An antibody Fv against a Methylobacterium DUF6894 protein

A leucine in a surface loop was the meeting point of this site, where side chains from both antibody chains converged. It belonged to the target, a DUF6894 domain-containing protein from Methylobacterium.

Target sequence: MGARRYRFHCTDGRDAVFDLSGRLVQRERDLRGFAEQAARALMRGGDAHDAWVGWAVDVYDPLGRRRMTLPFADVPREGR

Starting Fv: VH: QVQLQQSGAELVRPGTSVKVSCKASGYTFTDYAMEWIKQRPGQGLEWIGVIYTDSGRANYNEKFRVKATLTADKSSSTAYMQLSSLTSDDSAVYFCARYPLDYWGQGTLVTVSA VL: DIVMTQAAPSVPVTPGESVSISCRSSKSLVRSEFFNELFWFLQRPGQSPQVLIYRISKRYSGVPDRFSGSGSGTAFTLRISRVEAEDVGVYYCMQNMFKPFTFGSGTRLEIK

A model of the two together, with the target as the first chain:
């Protein structure tokens, strides 16, 4: 079972943050953890208040197919 | 050694199209996204877009969405940018650069002249 | 679009001295270990840009330690200590975080 490169693009439908490097992920069940890391990376800055309303992580596989969408609102706060 | 070799200079007429190539060597082509950047004479740098060389998907600066088309050929490890409906505003040097922008092609001068 | 402002179009320097080049973004760039936020490039005359700094402060492999980057939020600085003649060129900051990715207008380093 080889690792595959997934991309964790973040967007609210108007603005976007692209994951140009991608990440090697061995098991598809691990995608949520990486998606949470991407969301937290953007939200971490203490940028206030409703800056991230409507944002989600869209996860793409190496063929460009979207495998999941994780709204920022569903990311556990400060959780590990 | 990583190298990005771009196609040669182009002298073209308004209203035509041009396709710039960027051949990668010294690394696994599909492991790195490829970005394209425009530099007009005496001017700064503008990001055109990025192609994800594994999937063939591209994301564009909206300013260039109609002007530029990015493609990649995995079998030849070559990225392409086609510019359409050329005008004098398209006269520039165009660079390919692999993400994370650590290696750049040598640039391709496109001159659009009536 | 995020505007990247380099207020000084040129900076004269005497060899051996230190210089700082400033860059401001119109939107806060979040320091991240997941995304690359801000780059600094040098473009020497007739050459392609070359990366100096990524992630605001990380030197790219092979870049001398006299180059350092700093900043957070909307304000970023490239410092060059003990400037050498080969450092002449145009320095660009670039945000590579929010689409469209945008460059500063450049700051030309000139030897007096």
């Amino acid at each position: 079972m080889g690792a595959r490169r997934y991309r964790f693009h973040c967007t609210d439908g108007r603005d976007a943050v692209f994951d140009l490097s991608g990440r090697l992920v061995q098991r598809e069940r691990d995608l949520r953890g990486f998606a949470e890391q991407a969301a937290r990376a953007l939200m971490r800055g203490g940028d206030a208040h409703d800056a991230w309303v409507g944002w989600a992580v869209d996860v793409y596989d190496p063929l460009g197919r979207r495998r999941m969408t994780l709204p920022f609102a569903d990311v556990p706060r400060e959780g590990r | 050694q990583v190298q990005l070799q771009q196609s040669g200079a182009e002298l073209v007429r308004p209203g035509t199209s041009v396709k710039v190539s960027c051949k990668a060597s010294g690394y696994t082509f599909t492991d790195y996204a490829m970005e394209w950047i425009k530099q007009r004479p005496g001017q700064g740098l503008e990001w055109i877009g990025v192609i994800y060389t594994d999937s063939g998907r591209a994301n564009y600066n909206e300013k260039f969405r109609v002007k530029a088309t990015l493609t990649a050929d995995k079998s030849s490890s070559t990225a392409y940018m086609q510019l359409s409906s050329l005008t004098s505003d398209d006269s520039a040097v165009y660079f390919c650069a692999r993400y994370p922008l650590d290696y750049w092609g040598q640039g391709t001068l496109v001159t659009v002249s009536a | 679009d995020i505007v990247m402002t380099q207020a000084a179009p040129s900076v004269p320097v005497t060899p051996g001295e230190s210089v700082s080049i400033s860059c401001r973004s119109s939107k806060s760039l979040v320091r991240s270990e997941f995304f690359n936020e801000l780059f600094w490039f040098l473009q020497r005359p007739g050459q392609s840009p070359q990366v100096l700094i990524y992630r605001i402060s990380k030197r790219y492999s092979g870049v001398p330690d006299r180059f350092s980057g700093s900043g957070s939020g909307t304000a970023f600085t490239l410092r060059i200590s003990r400037v050498e003649a080969e450092d002449v060129g145009v320095y660009y900051c670039m945000q590579n975080m929010f689409k469209p990715f945008t460059f500063g207008s450049g700051t030309r380093l000139e030897i007096k």

Numbering runs sequentially along each chain. Nothing was measured in a laboratory: every structure and outcome came from computer prediction.

The leucine was target Leu20, and its loop also carried Val17 and Phe18. On one side, heavy-chain CDR-H2 met the target strand bearing Arg7 and His9. On the other, light-chain CDR-L1 reached a target helix at Gln37, Ala38 and Leu42. Each round mutated the best design so far, called the working design.

The first round made heavy-chain Y52Q, S55I, R57M and Y99F. In terms of predicted binding, this was a step backward from the starting design. Tyr52 had lain against target Arg7, His9 and Leu20, which glutamine only grazed, and Met57 gave up the arginine's contacts with target Tyr60 and Gly64. Ile55 added target Gly64 to its contact with Leu63, while Phe99 held target Leu20 and Ser21 as before. Thinner packing at 52 and 57 was the likely cost.

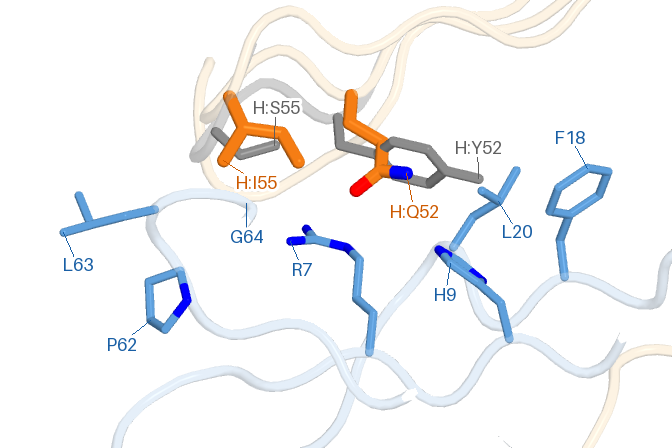
Heavy-chain Y52Q and S55I near target Arg7, His9, Leu20 and Leu63, with old side chains gray, new ones orange and target residues blue. Each close-up shows one of several predicted models, with close polar atoms joined by dashes; only those that persist from model to model count as bonds in the text.

The second round combined light-chain F34W and F101W. What they produced was much weaker predicted binding. Phe34 in CDR-L1 had rested on target Phe8, Arg23, Gln37 and Ala38, and Phe101 in CDR-L3 on target Phe18 and Leu20. The variant could not be placed reliably on the target, so no new contacts were available to explain the loss.

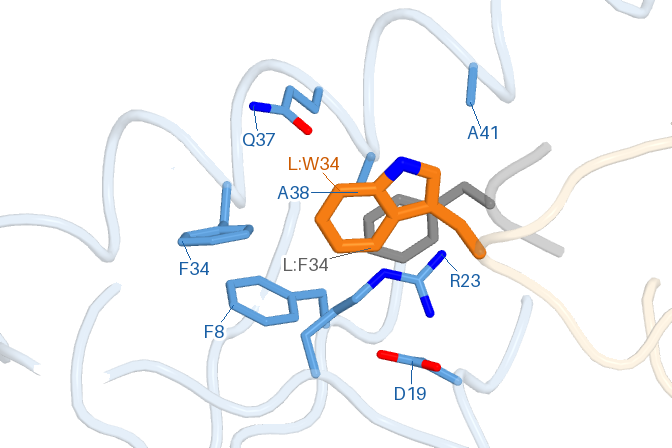
Light-chain F34W beside target Phe8, Arg23, Gln37 and Ala38.

The third round made light-chain F34Y and F35I. This variant was predicted to be a far worse binder than the working design. Tyr34 formed a hydrogen bond to target Gln37 but lost the rest of its packing. Phe35 had spanned the target's loop and helix, from Val17, Phe18 and Asp19 to Ala38, Ala41 and Leu42, whereas isoleucine reached only Val17. A short, branched side chain apparently could not replace the flat ring, and the new hydrogen bond did not compensate.

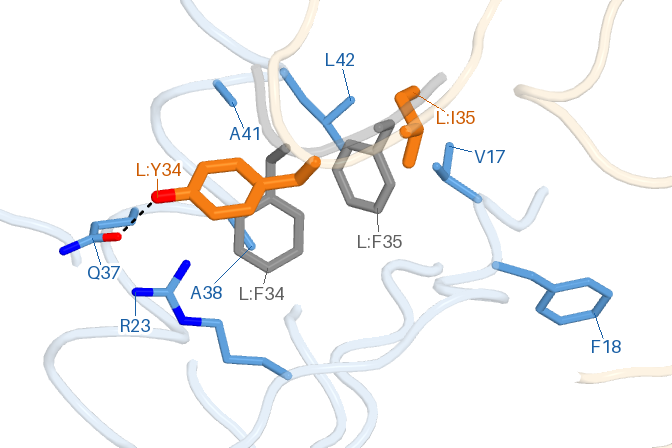
Light-chain F34Y and F35I among target Val17, Phe18, Gln37, Ala38 and Leu42.

The fourth round joined heavy-chain D54L to light-chain F35P, E37P and K99L. Modelled binding took a long step backward, and no dependable complex emerged. Leucine could not keep the salt bridge from Asp54 to target Arg7, and proline removed the ring at 35. Glu37 had made no stable contact, while Lys99 had touched target Ala16 and Phe18. The prolines may also have distorted CDR-L1, but these effects could not be separated.

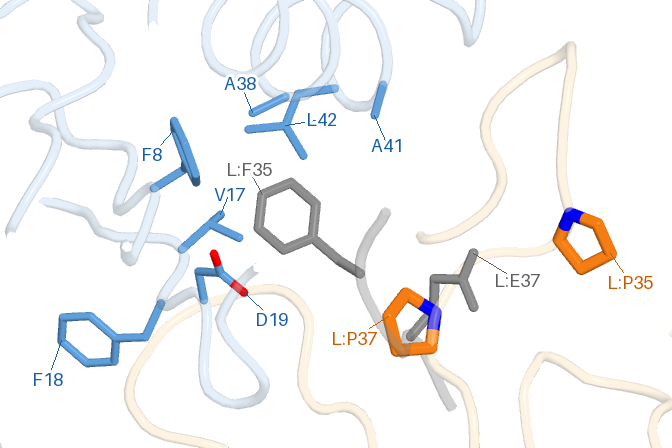
Light-chain F35P and E37P, laid onto the earlier design's pose, near target Val17, Phe18 and Leu42.

The fifth round paired heavy-chain P100D, in CDR-H3, with light-chain L38F, in CDR-L1. The result was much weaker predicted binding, with no trustworthy placement on the target. Neither original residue had a steady hold on the target, so contacts did not explain the loss. These residues may have supported the shape of the binding loops.

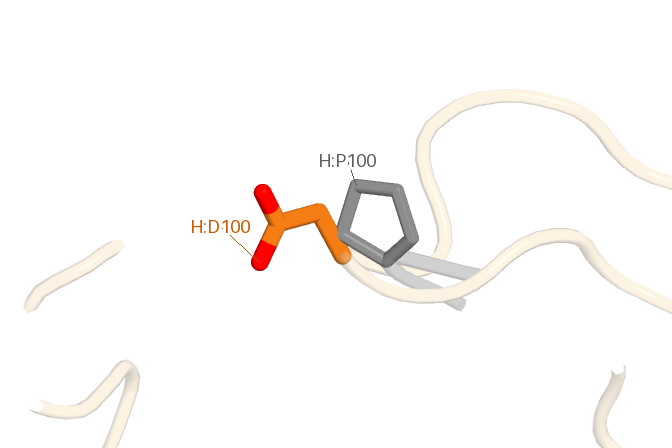
Heavy-chain P100D, with no target residue close enough to be drawn.

The sixth round made heavy-chain Y52F and light-chain S28T. The variant was predicted to be a better binder and became the working design. Phe52 lay against target Arg7, His9 and Leu20 just as tyrosine had, suggesting that the ring served this patch without needing a hydroxyl. Light-chain 28 had no steady contact before or after. Heavy-chain Glu35 slipped off target Leu20, and heavy-chain Arg57 off target Tyr60. None of this clearly accounted for the gain.

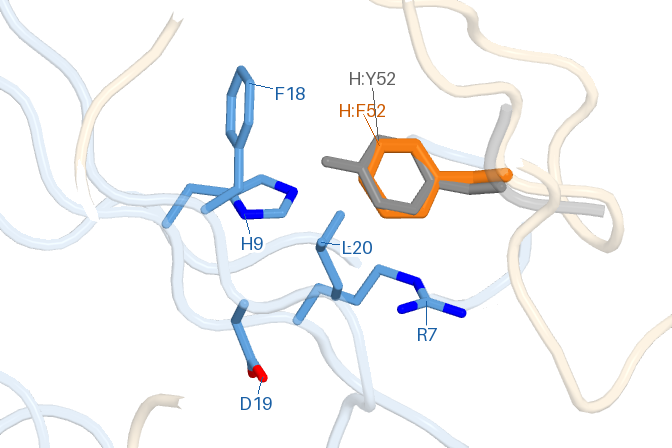
Heavy-chain Y52F beside target Arg7, His9 and Leu20.

The seventh round combined heavy-chain S55W with light-chain F34T, F35P and F98Y. For predicted binding, this was a large setback, and the complex could not be modelled with confidence. In the working design, Ser55 made a backbone hydrogen bond with target Pro62, and Phe98 rested on target Val17 and Trp55. Both could have been disturbed, although removing the rings at light-chain 34 and 35 together seemed the likelier cause.

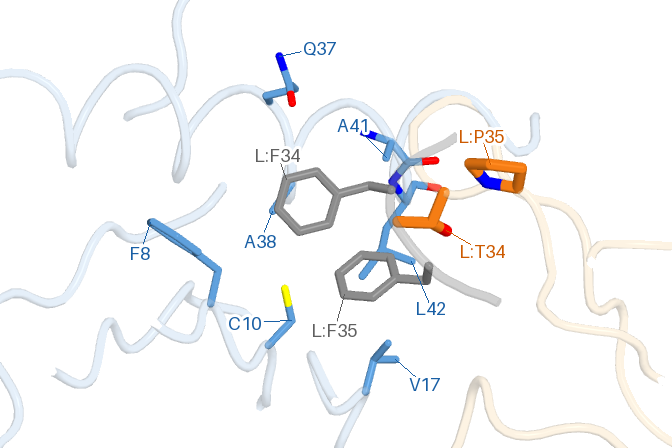
Light-chain F35P and F34T, laid onto the earlier design's pose, near target Phe8, Val17, Gln37 and Leu42.

The eighth round made heavy-chain Y99M and light-chain N96L. Together they produced much weaker computed binding. Met99 in CDR-H3 kept target Leu20 but lost Ser21, while Leu96 packed against target Leu20, which the asparagine had only brushed. Elsewhere, the backbone bond to target Pro62 disappeared, and light-chain Arg55 came close to target Arg23. The binder may have shifted, with repulsion between these positive charges adding to the cost.

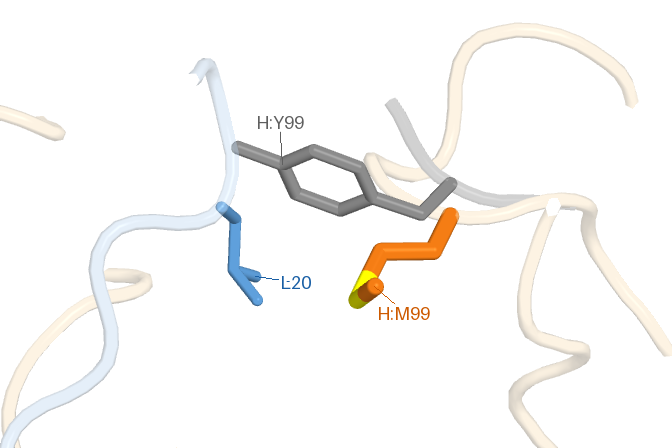
Heavy-chain Y99M beside target Leu20, with the old binder laid onto the new pose.

The ninth round made light-chain F35L and F98Y. Regarding the target, this variant was expected to be a far worse binder than the working design. Leu35, like isoleucine earlier, reached only target Val17. Tyr98 kept target Val17 but lost Trp55, and heavy-chain Ser55 let go of target Pro62 and Leu63. Hydrophobic character alone appeared insufficient at 35, though the tyrosine may have shared the blame.

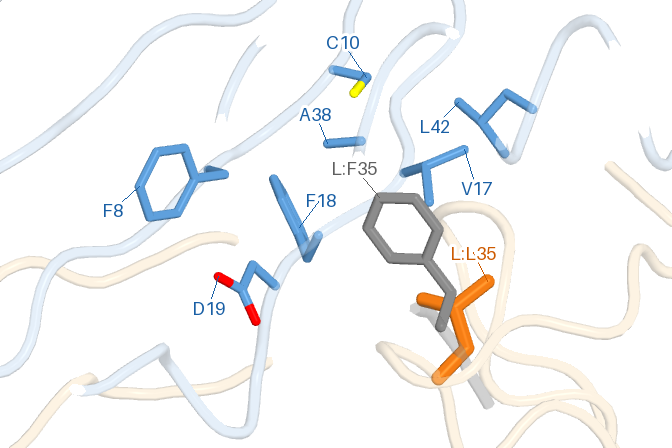
Light-chain F35L among target Val17, Phe18, Asp19, Ala38 and Leu42.

The tenth round paired light-chain V30L with F98T. Predicted binding fell far below that of the working design. Leu30 added target Leu42 to the valine's contact with Gly45. Thr98, however, lost target Trp55 and merely skimmed Ala16 and Val17. A small polar side chain probably left too much of this nonpolar patch uncovered.

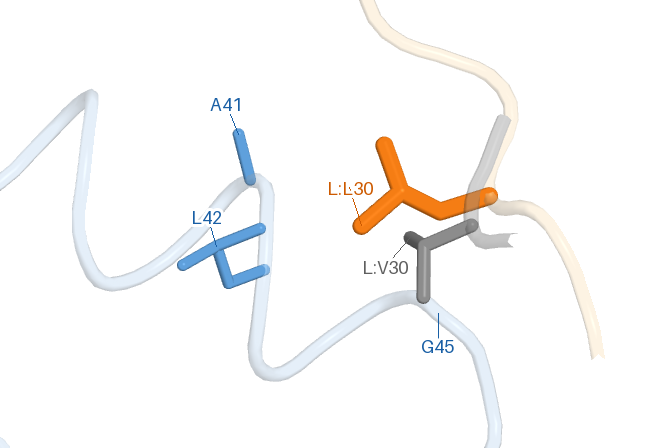
Light-chain V30L beside target Ala41, Leu42 and Gly45.

The eleventh round combined heavy-chain F52N with light-chain V30Q, F34Y and F98N. What they produced was much weaker predicted binding and no credible arrangement of the complex. Amides replaced nonpolar groups that had faced target Leu20, Gly45 and Val17, and the ring beside target Phe8 gained a hydroxyl. Burying polar groups without partners is costly, which may explain the result.

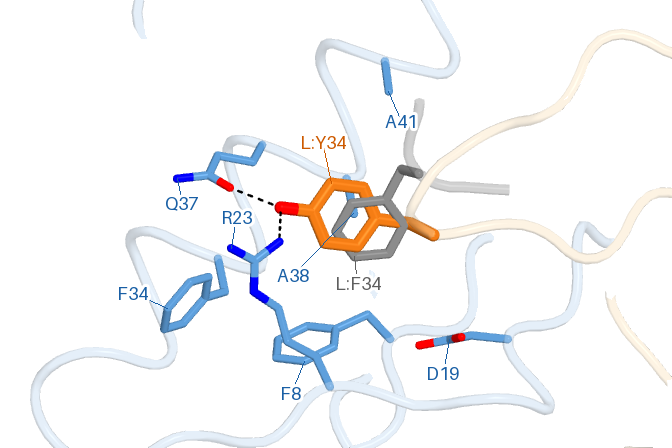
Light-chain F34Y beside target Phe8, Arg23, Gln37 and Ala38.

The twelfth round made heavy-chain D54F and light-chain K99F. The variant was modelled as a far worse binder, and its position on the target was uncertain. Phenylalanine could not replace the aspartate's charge pairing with target Arg7. Lys99 had packed on target Phe18 and bonded to Ala16 through the backbone. As in the fourth round, both positions changed together, so the salt bridge was only a plausible cause.

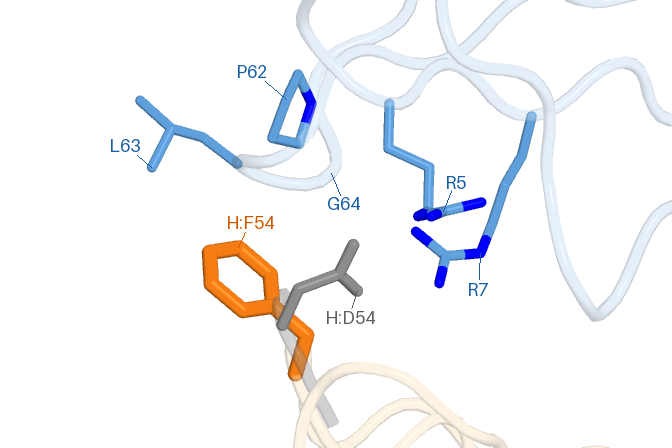
Heavy-chain D54F near target Arg5, Arg7, Pro62 and Leu63.

The thirteenth round joined heavy-chain F52M, S55A and N59R to light-chain F35Y. In predicted binding, this was a step backward. Met52 retained only target Arg7, Ala55 lost the bond to target Pro62, and Arg59 stayed on target Phe18. Tyr35 kept most of the phenylalanine's packing and added a hydrogen bond to the backbone of target Phe8. Keeping a ring there may be why the decline was milder than with other replacements at 35.

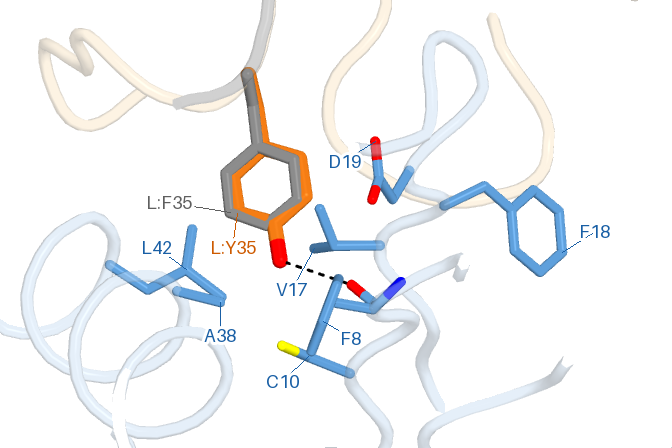
Light-chain F35Y among target Phe8, Val17, Phe18, Asp19 and Leu42.

The fourteenth round made heavy-chain N59L and light-chain F98W. They produced tighter predicted binding, and the variant became the working design. Leu59 offered target Phe18 a nonpolar partner in place of an amide, and Trp98 kept target Val17 and Trp55 while extending to Asp15. Light-chain Val30 gained target Gly46 and Trp52, and light-chain Ser32 gained target Ala41. Broader packing seemingly outweighed losing the backbone bond to target Ala16 and the contact between light-chain Phe101 and target Phe18.

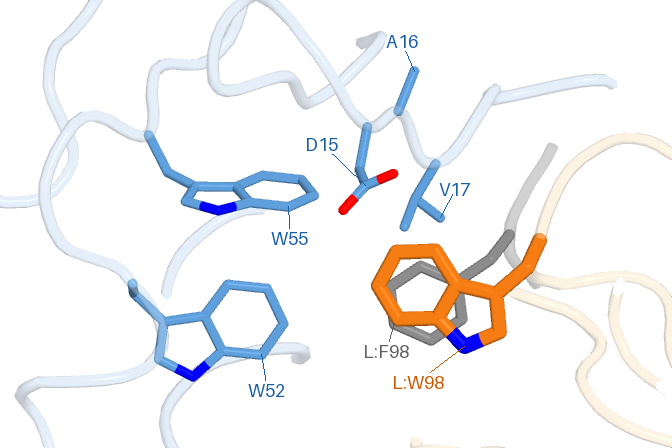
Light-chain F98W beside target Asp15, Val17 and Trp55.

The fifteenth round combined heavy-chain L101F with light-chain F34W, I56V and F101W. This variant was predicted to be a better binder and became the working design. Trp34 kept its predecessor's contacts, reached the target's own Phe34 and formed a hydrogen bond, involving backbone, with target Arg23. Trp101 stayed on target Leu20, which heavy-chain Val50 left. The other two positions had no steady target contact before or after. The same pair of tryptophans had fared badly in the second round, so their value apparently depended on the surrounding mutations.

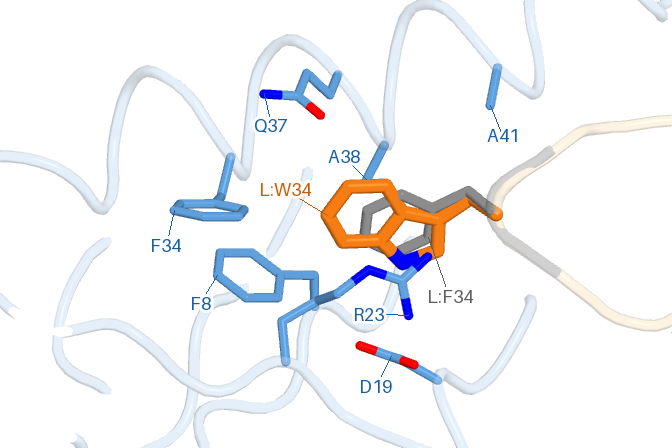
Light-chain F34W among target Phe8, Arg23, Phe34, Gln37 and Ala38.

That variant was the best overall, with a confidently modelled interface and far better predicted binding than the start. It carried heavy-chain Y52F, N59L and L101F, and light-chain S28T, F34W, I56V, F98W and F101W.

Final Fv: VH: QVQLQQSGAELVRPGTSVKVSCKASGYTFTDYAMEWIKQRPGQGLEWIGVIFTDSGRALYNEKFRVKATLTADKSSSTAYMQLSSLTSDDSAVYFCARYPFDYWGQGTLVTVSA VL: DIVMTQAAPSVPVTPGESVSISCRSSKTLVRSEWFNELFWFLQRPGQSPQVLIYRVSKRYSGVPDRFSGSGSGTAFTLRISRVEAEDVGVYYCMQNMWKPWTFGSGTRLEIK

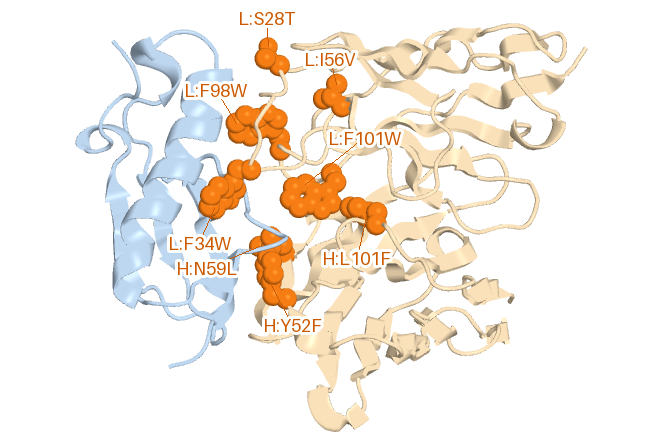
The whole final complex, with the target pale blue, the binder pale orange and side chains that differ from the start as orange spheres.

Since no mutation was tested alone, the lessons remained inferences. The predictions favored broad aromatic packing from the light chain: phenylalanine at 35 between the target's loop and helix, tryptophan at 98 over target Val17 and Trp55 and, in the improved background, tryptophan at 34 and 101. On the heavy chain, they favored rings at 52 and 99 around target Leu20, leucine at 59 against target Phe18, aspartate at 54 opposite target Arg7, and serine at 55 beside target Pro62. They disfavored trading those rings for aliphatic or small polar side chains, placing prolines in CDR-L1, and bringing positive charge near target Arg23.